A nanobody against a TfoX C-terminal domain-containing protein

The target, a TfoX C-terminal domain-containing protein from Alphaproteobacteria: MIIQEAASKDHQMPDNSILSMRNLGPVMAAQLADIGILTRADLQAVGAVEAFHRLRITQGRHINRTALHAMFAALVDCDWRALPTEIKAKLDREAGLETRRRR

The starting nanobody: QWQLVESGGGLVQAGGSLRLSCTASGFTFSIGLMGWYRQTAGNEREWVAWIASNGITYQADSVKGRFTISRDNAKNTVYLQMNSLKPEDTAVYYCAALPSSPGSELHWGQGTPVTVSS

Structure prediction before any mutation:
Amino acid sequence: MIIQEAASKDHQMPDNSILSMRNLGPVMAAQLADIGILTRADLQAVGAVEAFHRLRITQGRHINRTALHAMFAALVDCDWRALPTEIKAKLDREAGLETRRRR
Amino acid sequence: QWQLVESGGGLVQAGGSLRLSCTASGFTFSIGLMGWYRQTAGNEREWVAWIASNGITYQADSVKGRFTISRDNAKNTVYLQMNSLKPEDTAVYYCAALPSSPGSELHWGQGTPVTVSS
């Protein structure tokens, strides 16, 4: 049993909903819902890198590293723009994104 | 305001272990990320590990399997358990924290020296 109920159409946005997370807006929440990620706990269980891979499979290449960084920052309750460069680079490498060559 | 106080550094023989601690105090926001960097003379700071308030961790490849980062949210303390130490691990280790406040920036501790003798 994957889906528990037909869904409430009321304003059921618990504090742990995707939409309640910083960095994530209605578009991202809808995209995550399409792959079965409805709550912070769902996203935490899947992780930002794996969620990013699933989003790229279902949504295509317009899902970029900004989405990856935003999902991670949301999980750790930080502004994605404030993430250290080393953390962004590690995320990109784990996601299989081509990192910029260091010159 | 913010304080990050590191402890646990020192001199240890190769193959030995040390446990670094860093306690945060004086904050008005939760701390989303805590972590460790290290620096040798004449070089840029090198990332070692970080841990989020929800328990997510990442470690640099150079220390994977030897170092373990952990966090006690009740004490606002992050730990770095360093095992199987090598002379190459000799550095000043810095605690780093990223508070959850809007517009936050990375905050640094004073550093704690670690020397691994052969």
């Amino acid at each position: 049993m994957i889906i528990q109920e037909a869904a409430s159409k009321d304003h059921q946005m618990p504090d742990n909903s995707i939409l309640s997370m910083r960095n994530l807006g209605p578009v991202m929440a809808a995209q995550l819902a399409d792959i079965g990620i409805l709550t912070r706990a769902d996203l935490q269980a899947v992780g930002a890198v794996e969620a990013f891979h699933r989003l790229r499979i279902t949504q295509g290449r317009h899902i970029n590293r900004t989405a990856l960084h935003a999902m991670f920052a949301a999980l750790v309750d930080c502004d994605w723009r404030a993430l250290p460069t080393e953390i962004k680079a590690k995320l990109d490498r784990e996601a299989g994104l081509e990192t910029r060559r260091r010159r | 305001q913010w304080q990050l106080v590191e402890s646990g550094g020192g001199l240890v023989q190769a193959g030995g272990s040390l446990r670094l601690s860093c306690t945060a105090s004086g904050f008005t926001f939760s701390i989303g990320l805590m972590g460790w960097y290290r620096q040798t003379a004449g070089n840029e700071r090198e990332w070692v590990a970080w841990i989020a308030s929800n328990g997510i961790t990442y470690q640099a490849d150079s220390v994977k399997g030897r170092f373990t980062i952990s966090r006690d949210n009740a004490k606002n303390t992050v730990y770095l358990q360093m095992n199987s130490l090598k002379p190459e691990d000799t550095a000043v280790y810095y605690c780093a924290a990223l508070p959850s406040s809007p517009g936050s920036e990375l905050h640094w501790g004073q550093g704690t020296p670690v020397t691994v003798s052969s």

The site combines a largely hydrophobic helical surface, target F72, L75, V76 and I87, with polar edges. The binder covers that surface with L33 from CDR1 and W50, A52, I56 and Y58 from CDR2. Its framework residues Y37, W47 and D61 meet target E86 and K90, while CDR3 reaches the loops carrying target R22, D77 and C78.

Numbering is sequential along each chain, and residues are the binder's unless marked as the target's. All structures and binding outcomes here are computed predictions, not laboratory measurements.

1. S30P/A52T/N54F is likely an improvement on the start. In CDR2, N54 only grazes the target, whereas F54 rests against target Q44 and L75, and T52 reaches target F72 as well as V76. P30, in CDR1, makes no lasting contact. A ring covering nonpolar surface is a plausible source of the gain, though the edits arrive together. This variant becomes the working design.

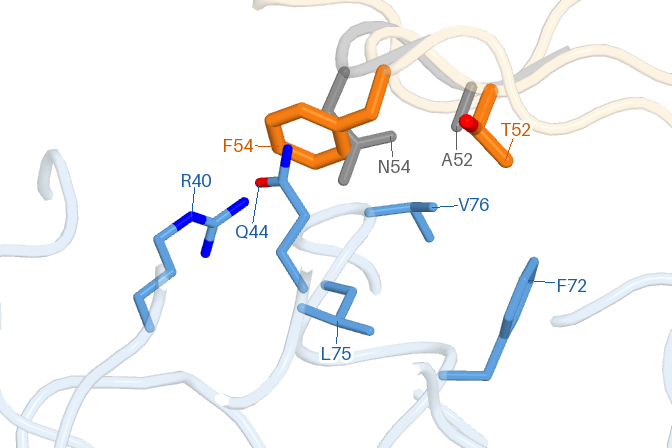
N54F and A52T near target Q44, F72, L75 and V76, with old side chains gray, new ones orange and target residues blue. Throughout, dashed lines are the polar contacts of just the one model drawn; the description keeps to bonds found in a majority of the models.

2. With T52A in place, the target is predicted to be engaged better than by the working design. Threonine presses against target F72 and V76, while alanine just brushes the valine. Less contact is favored here, perhaps because a branched side chain with a hydroxyl fits this hydrophobic spot poorly. The return to alanine is kept.

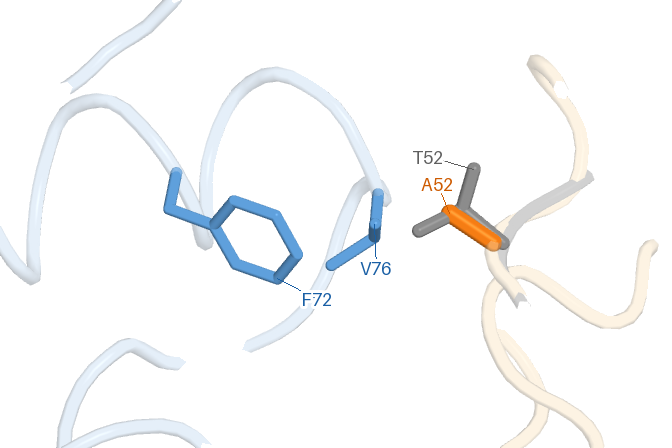
T52A beside target F72 and V76.

3. S100N is expected to make the binder stick far less tightly. This CDR3 residue keeps its backbone hydrogen bond to target R22, but now bonds to the side chain of target D77 instead of its backbone. Nearby, S104 loses its bonds to target R22 and D79. The longer amide probably disturbs how the loop sits, and serine stays.

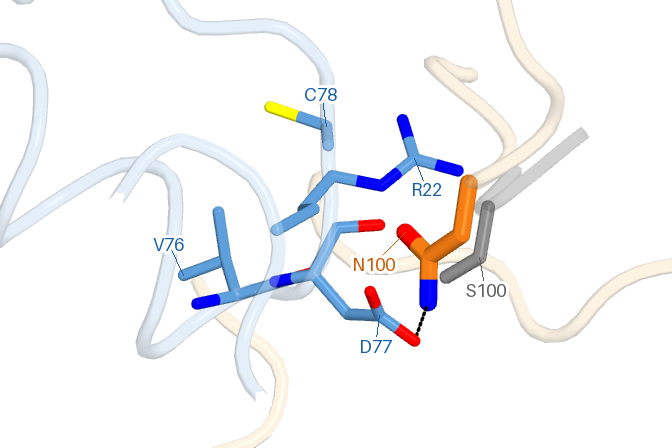
S100N among target R22, V76, D77 and C78.

4. With G32V/L33Y/S100D, the modelled hold on the target loosens greatly. No reliable bound arrangement emerges, so we have only the old contacts to go on. L33 sits against target V76, P84 and I87, where tyrosine may be too large, and G32 skims target V76. An aspartate at 100 could also be repelled by target D77. None of the edits is kept.

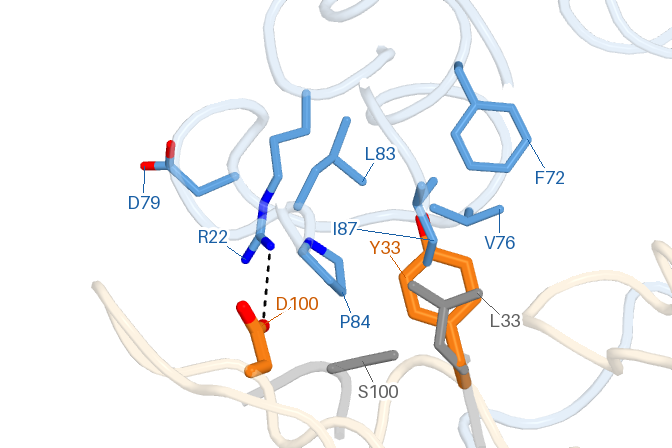
L33Y and S100D with target R22, F72, V76, D79, P84 and I87.

5. Y58F/S101G gives a predicted gain in affinity. Y58 contacts target F72 and K90, and without its hydroxyl the ring also reaches target I87 and L91. G101 keeps the backbone bond to target R22 and adds a backbone-to-backbone bond with target D77. S100 meanwhile trades its bonds to those residues for the backbone of target V76. Better burial of the ring, glycine's conformational freedom or both could be responsible. Both edits join the working design.

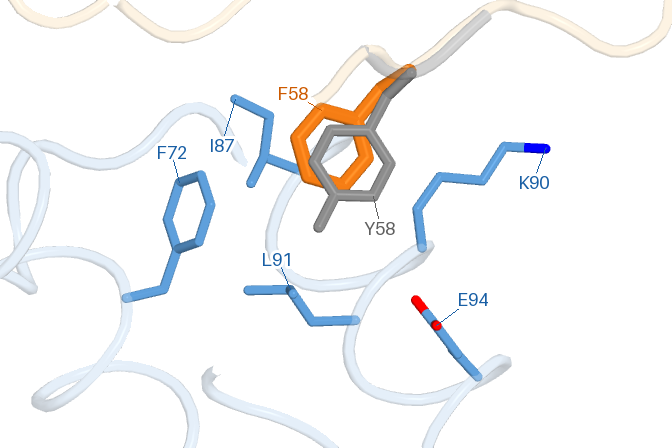
Y58F against target F72, I87, K90, L91 and E94.

6. L33W/G101Y is likely a large setback. The binder can no longer be placed with confidence. In the working design, L33 fits among target F72, V76 and I87, which may leave no room for an indole. Tyrosine could equally obstruct the close backbone approach of residue 101 to target R22 and D77. The pair is dropped.

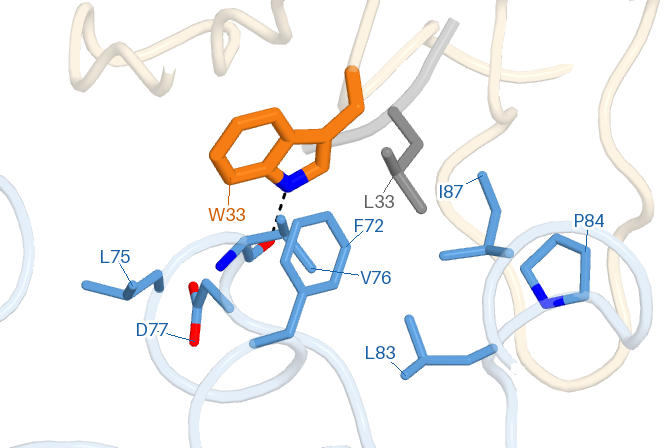
L33W with target F72, V76, P84 and I87.

7. With L33I/W50L/G101L, predicted engagement is far worse than for the working design, and the binding geometry is uncertain. Isoleucine moves the branch at 33 next to the backbone, leucine at 50 removes the broad ring lying on target P84 and I87, and 101 loses its glycine. The new side chains are all hydrophobic, which suggests that shape matters too. None is retained.

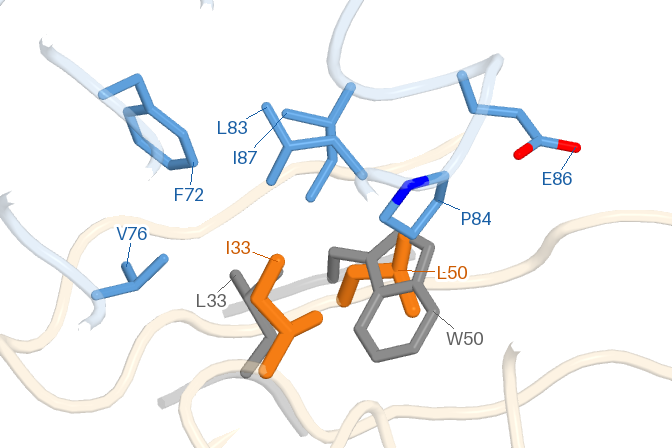
L33I and W50L near target F72, V76, P84 and I87.

8. Put simply, W50F/F54D/P102G is predicted to make the binder stick much less tightly. There is no dependable complex to inspect. The edits shrink the ring at 50, put a charge where F54 covers target Q44, F72, L75 and V76, and remove a proline that hardly meets target R22 but may stiffen CDR3. The working design stands.

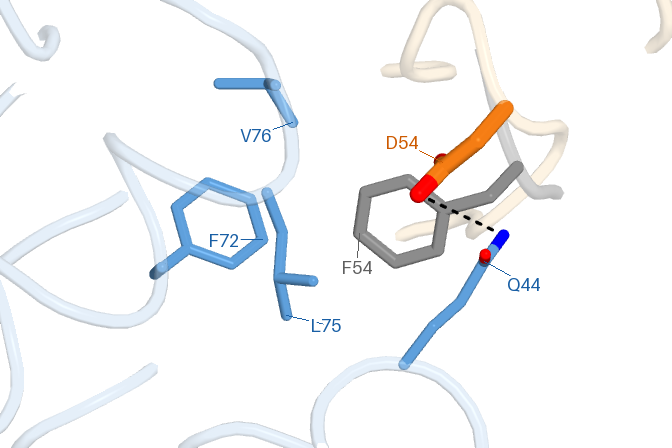
F54D beside target Q44, F72, L75 and V76.

9. With W50F/F54D, the computed hold again loosens greatly, so the loss does not require P102G. D54 forms a salt bridge with target R40 but gives up the phenylalanine's packing, and F50 retains target I87 while losing target P84. An ion pair at the edge apparently cannot repay the lost nonpolar contact. Both edits are discarded.

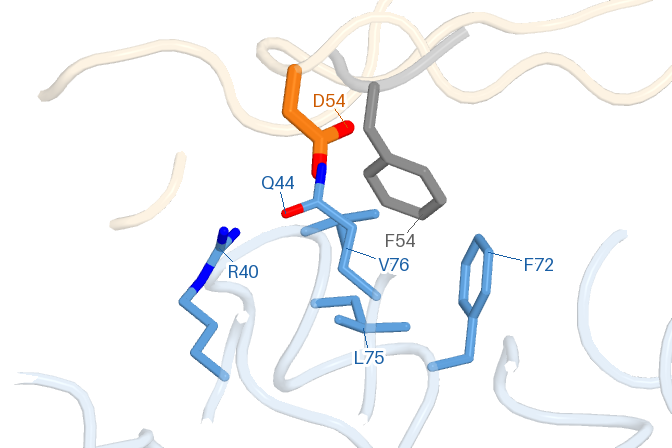
F54D with target R40, Q44, F72, L75 and V76.

10. W50F/F54G/Q59Y shows a large loss in predicted affinity. This time F50 keeps both target P84 and I87, but G54 has no stable contact. In CDR2, Y59 also loses the backbone hydrogen bond that Q59 makes to target K90. Uncovering the patch beneath F54 is a likely cause, although it is not isolated. Nothing carries forward.

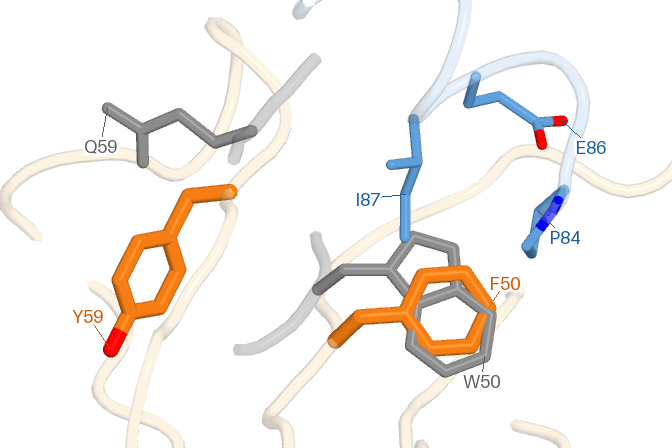
W50F and Q59Y with target P84, E86 and I87.

11. F54M/F58V is likely a major setback. M54 keeps only target L75 and V76, and V58 only target I87 and K90, so neither reaches target F72. W47, Q59 and D61 also lose their contacts with target K90. Aliphatic side chains seem unable to fill the space these rings occupy, and both phenylalanines stay.

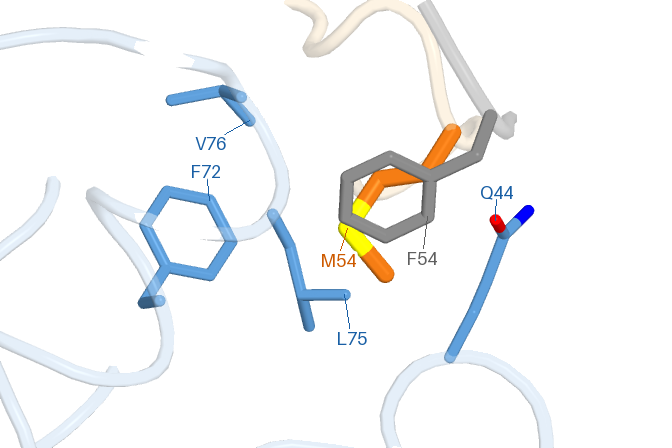
F54M near target Q44, F72, L75 and V76.

12. With P99L/G103Q/S104H in CDR3, the target is predicted to be engaged about as well as by the working design. L99 and Q103 make only glancing contact. S104 lies against target C78, whereas H104 hydrogen bonds to target D79 and leans on target A82. Those gains may be offset as L33 leaves target V76 and G101 loses its bond to target R22. The edits are not adopted.

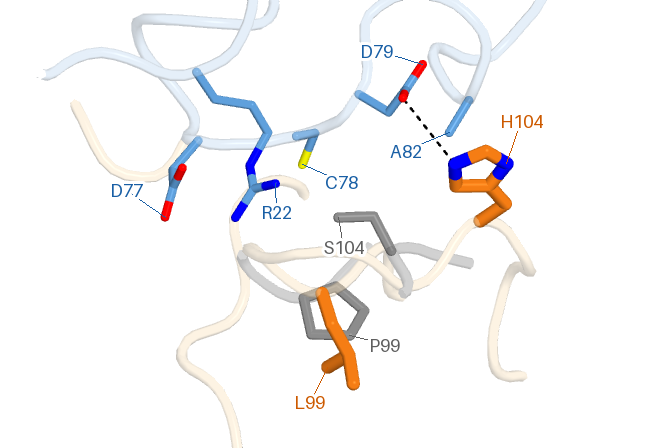
S104H and P99L near target C78, D79 and A82.

13. F54D/Q59Y/G103S is expected to make the binder stick far less tightly. D54 retains only target Q44, and G101 loses its backbone bond with target D77. Y59 preserves the bond to target K90 here, and residue 103 stays clear of the target, so suspicion falls mainly on the missing ring at 54. The working design is unchanged.

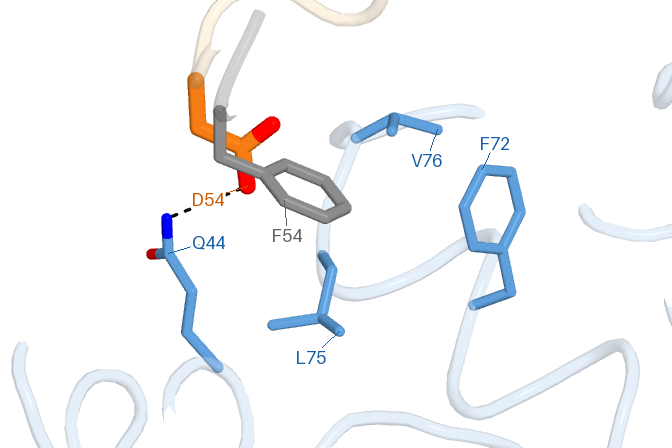
F54D alongside target Q44, F72, L75 and V76.

14. With F58G/S104F, the predicted hold loosens sharply, leaving no trustworthy placement of the binder. Glycine removes the side chain spanning target F72, I87, K90 and L91, while phenylalanine adds bulk where serine meets target C78. Either could be damaging, and neither is kept.

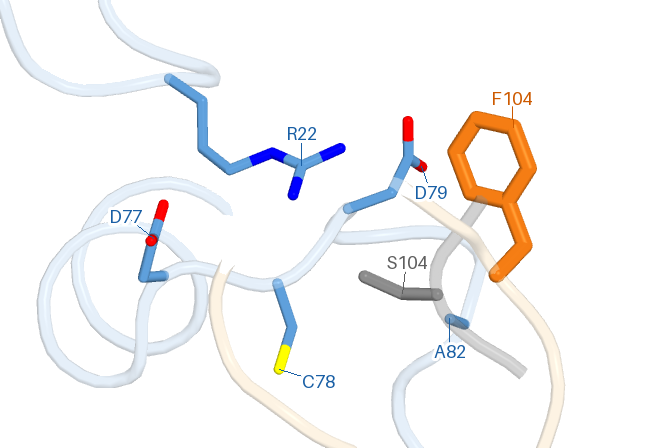
S104F among target R22, D77, C78, D79 and A82.

15. G32Y/F54H/S104T brings a large computed loss in affinity. Y32 reaches target D77, T104 shifts from target C78 to A82, and H54 exchanges the phenylalanine's packing for a hydrogen bond to the backbone of target L75. Farther off, D61 loses its salt bridge with target R93. A polar ring may be a poor substitute at 54, though the other edits could contribute. All are set aside.

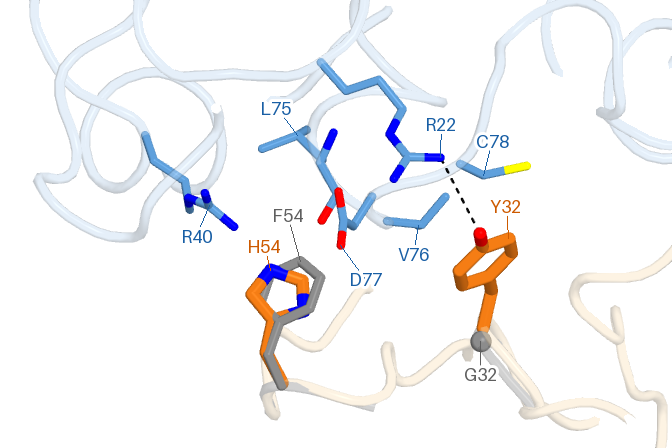
F54H and G32Y near target L75, V76 and D77, with the old binder superimposed on the new pose.

16. G32R/F54L/S104K is likely a severe setback, with no well-defined complex. Long basic side chains replace small residues next to target V76 and C78, and leucine replaces the ring at 54. Any attraction to the acidic target D77 and D79 is presumably outweighed by crowding or lost packing. The working design remains.

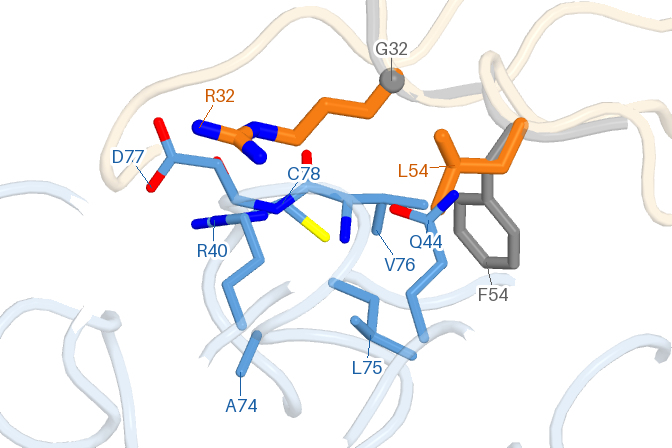
F54L and G32R near target Q44, L75, V76 and D77, with the variant superimposed on the earlier design's pose.

17. With F54D/F58L/G101S, modelled engagement is far worse than for the working design. D54 again pairs with target R40 in place of its packing, and L58 falls short of target L91. S101 loses the backbone bonds to target R22 and D77, although S100 picks up bonds to both. The cost may be spread across CDR2 and CDR3, and the edits are dropped.

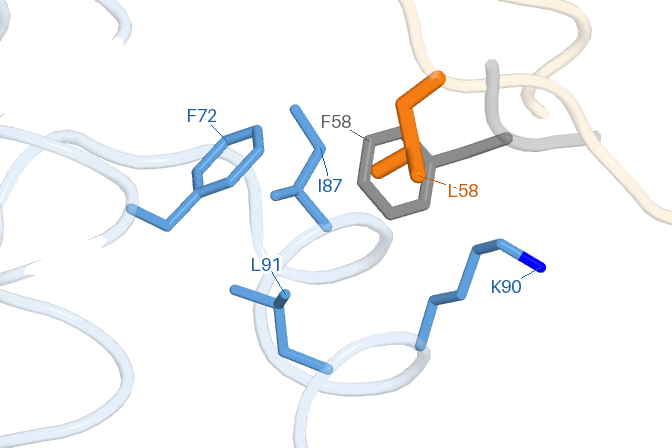
F58L against target F72, I87, K90 and L91.

The best design overall comes from trial 5. It carries S30P/N54F/Y58F/S101G, has a confidently modelled interface and is predicted to bind far better than the start.

Its sequence: QWQLVESGGGLVQAGGSLRLSCTASGFTFPIGLMGWYRQTAGNEREWVAWIASFGITFQADSVKGRFTISRDNAKNTVYLQMNSLKPEDTAVYYCAALPSGPGSELHWGQGTPVTVSS

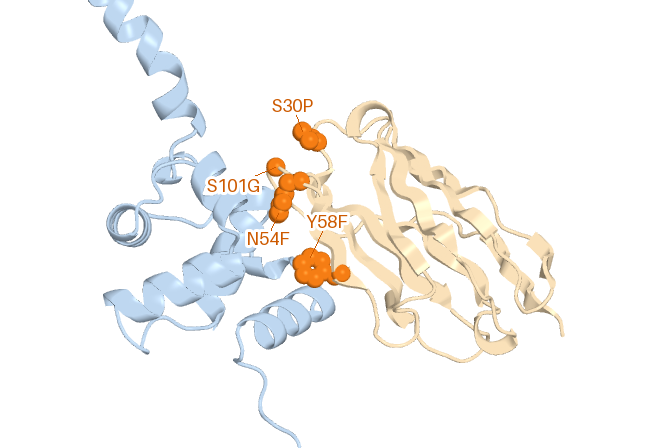
The final complex, with the target pale blue, the binder pale orange and side chains that differ from the start as orange spheres.

The predictions favor broad nonpolar cover for the target's helices: F54 over target F72, L75 and V76, F58 over target F72, I87 and L91, and L33 and W50 alongside. Most of these preferences are inferred from combined edits. Single edits support small side chains at two positions, alanine over threonine at 52 and serine over asparagine at 100.

Around that core, the favored design uses G101 to bring its backbone to target R22 and D77, and L98 to cover target C78 and A82. Y37, W47 and D61 meet the charged edge formed by target E86, K90 and R93. Positions 99, 103 and 104 tolerate at least some change. The predictions argue against reshaping L33, enlarging 100 or 101, and giving up the phenyl rings at 54 or 58, even where a salt bridge or hydrogen bond appears at 54 in exchange.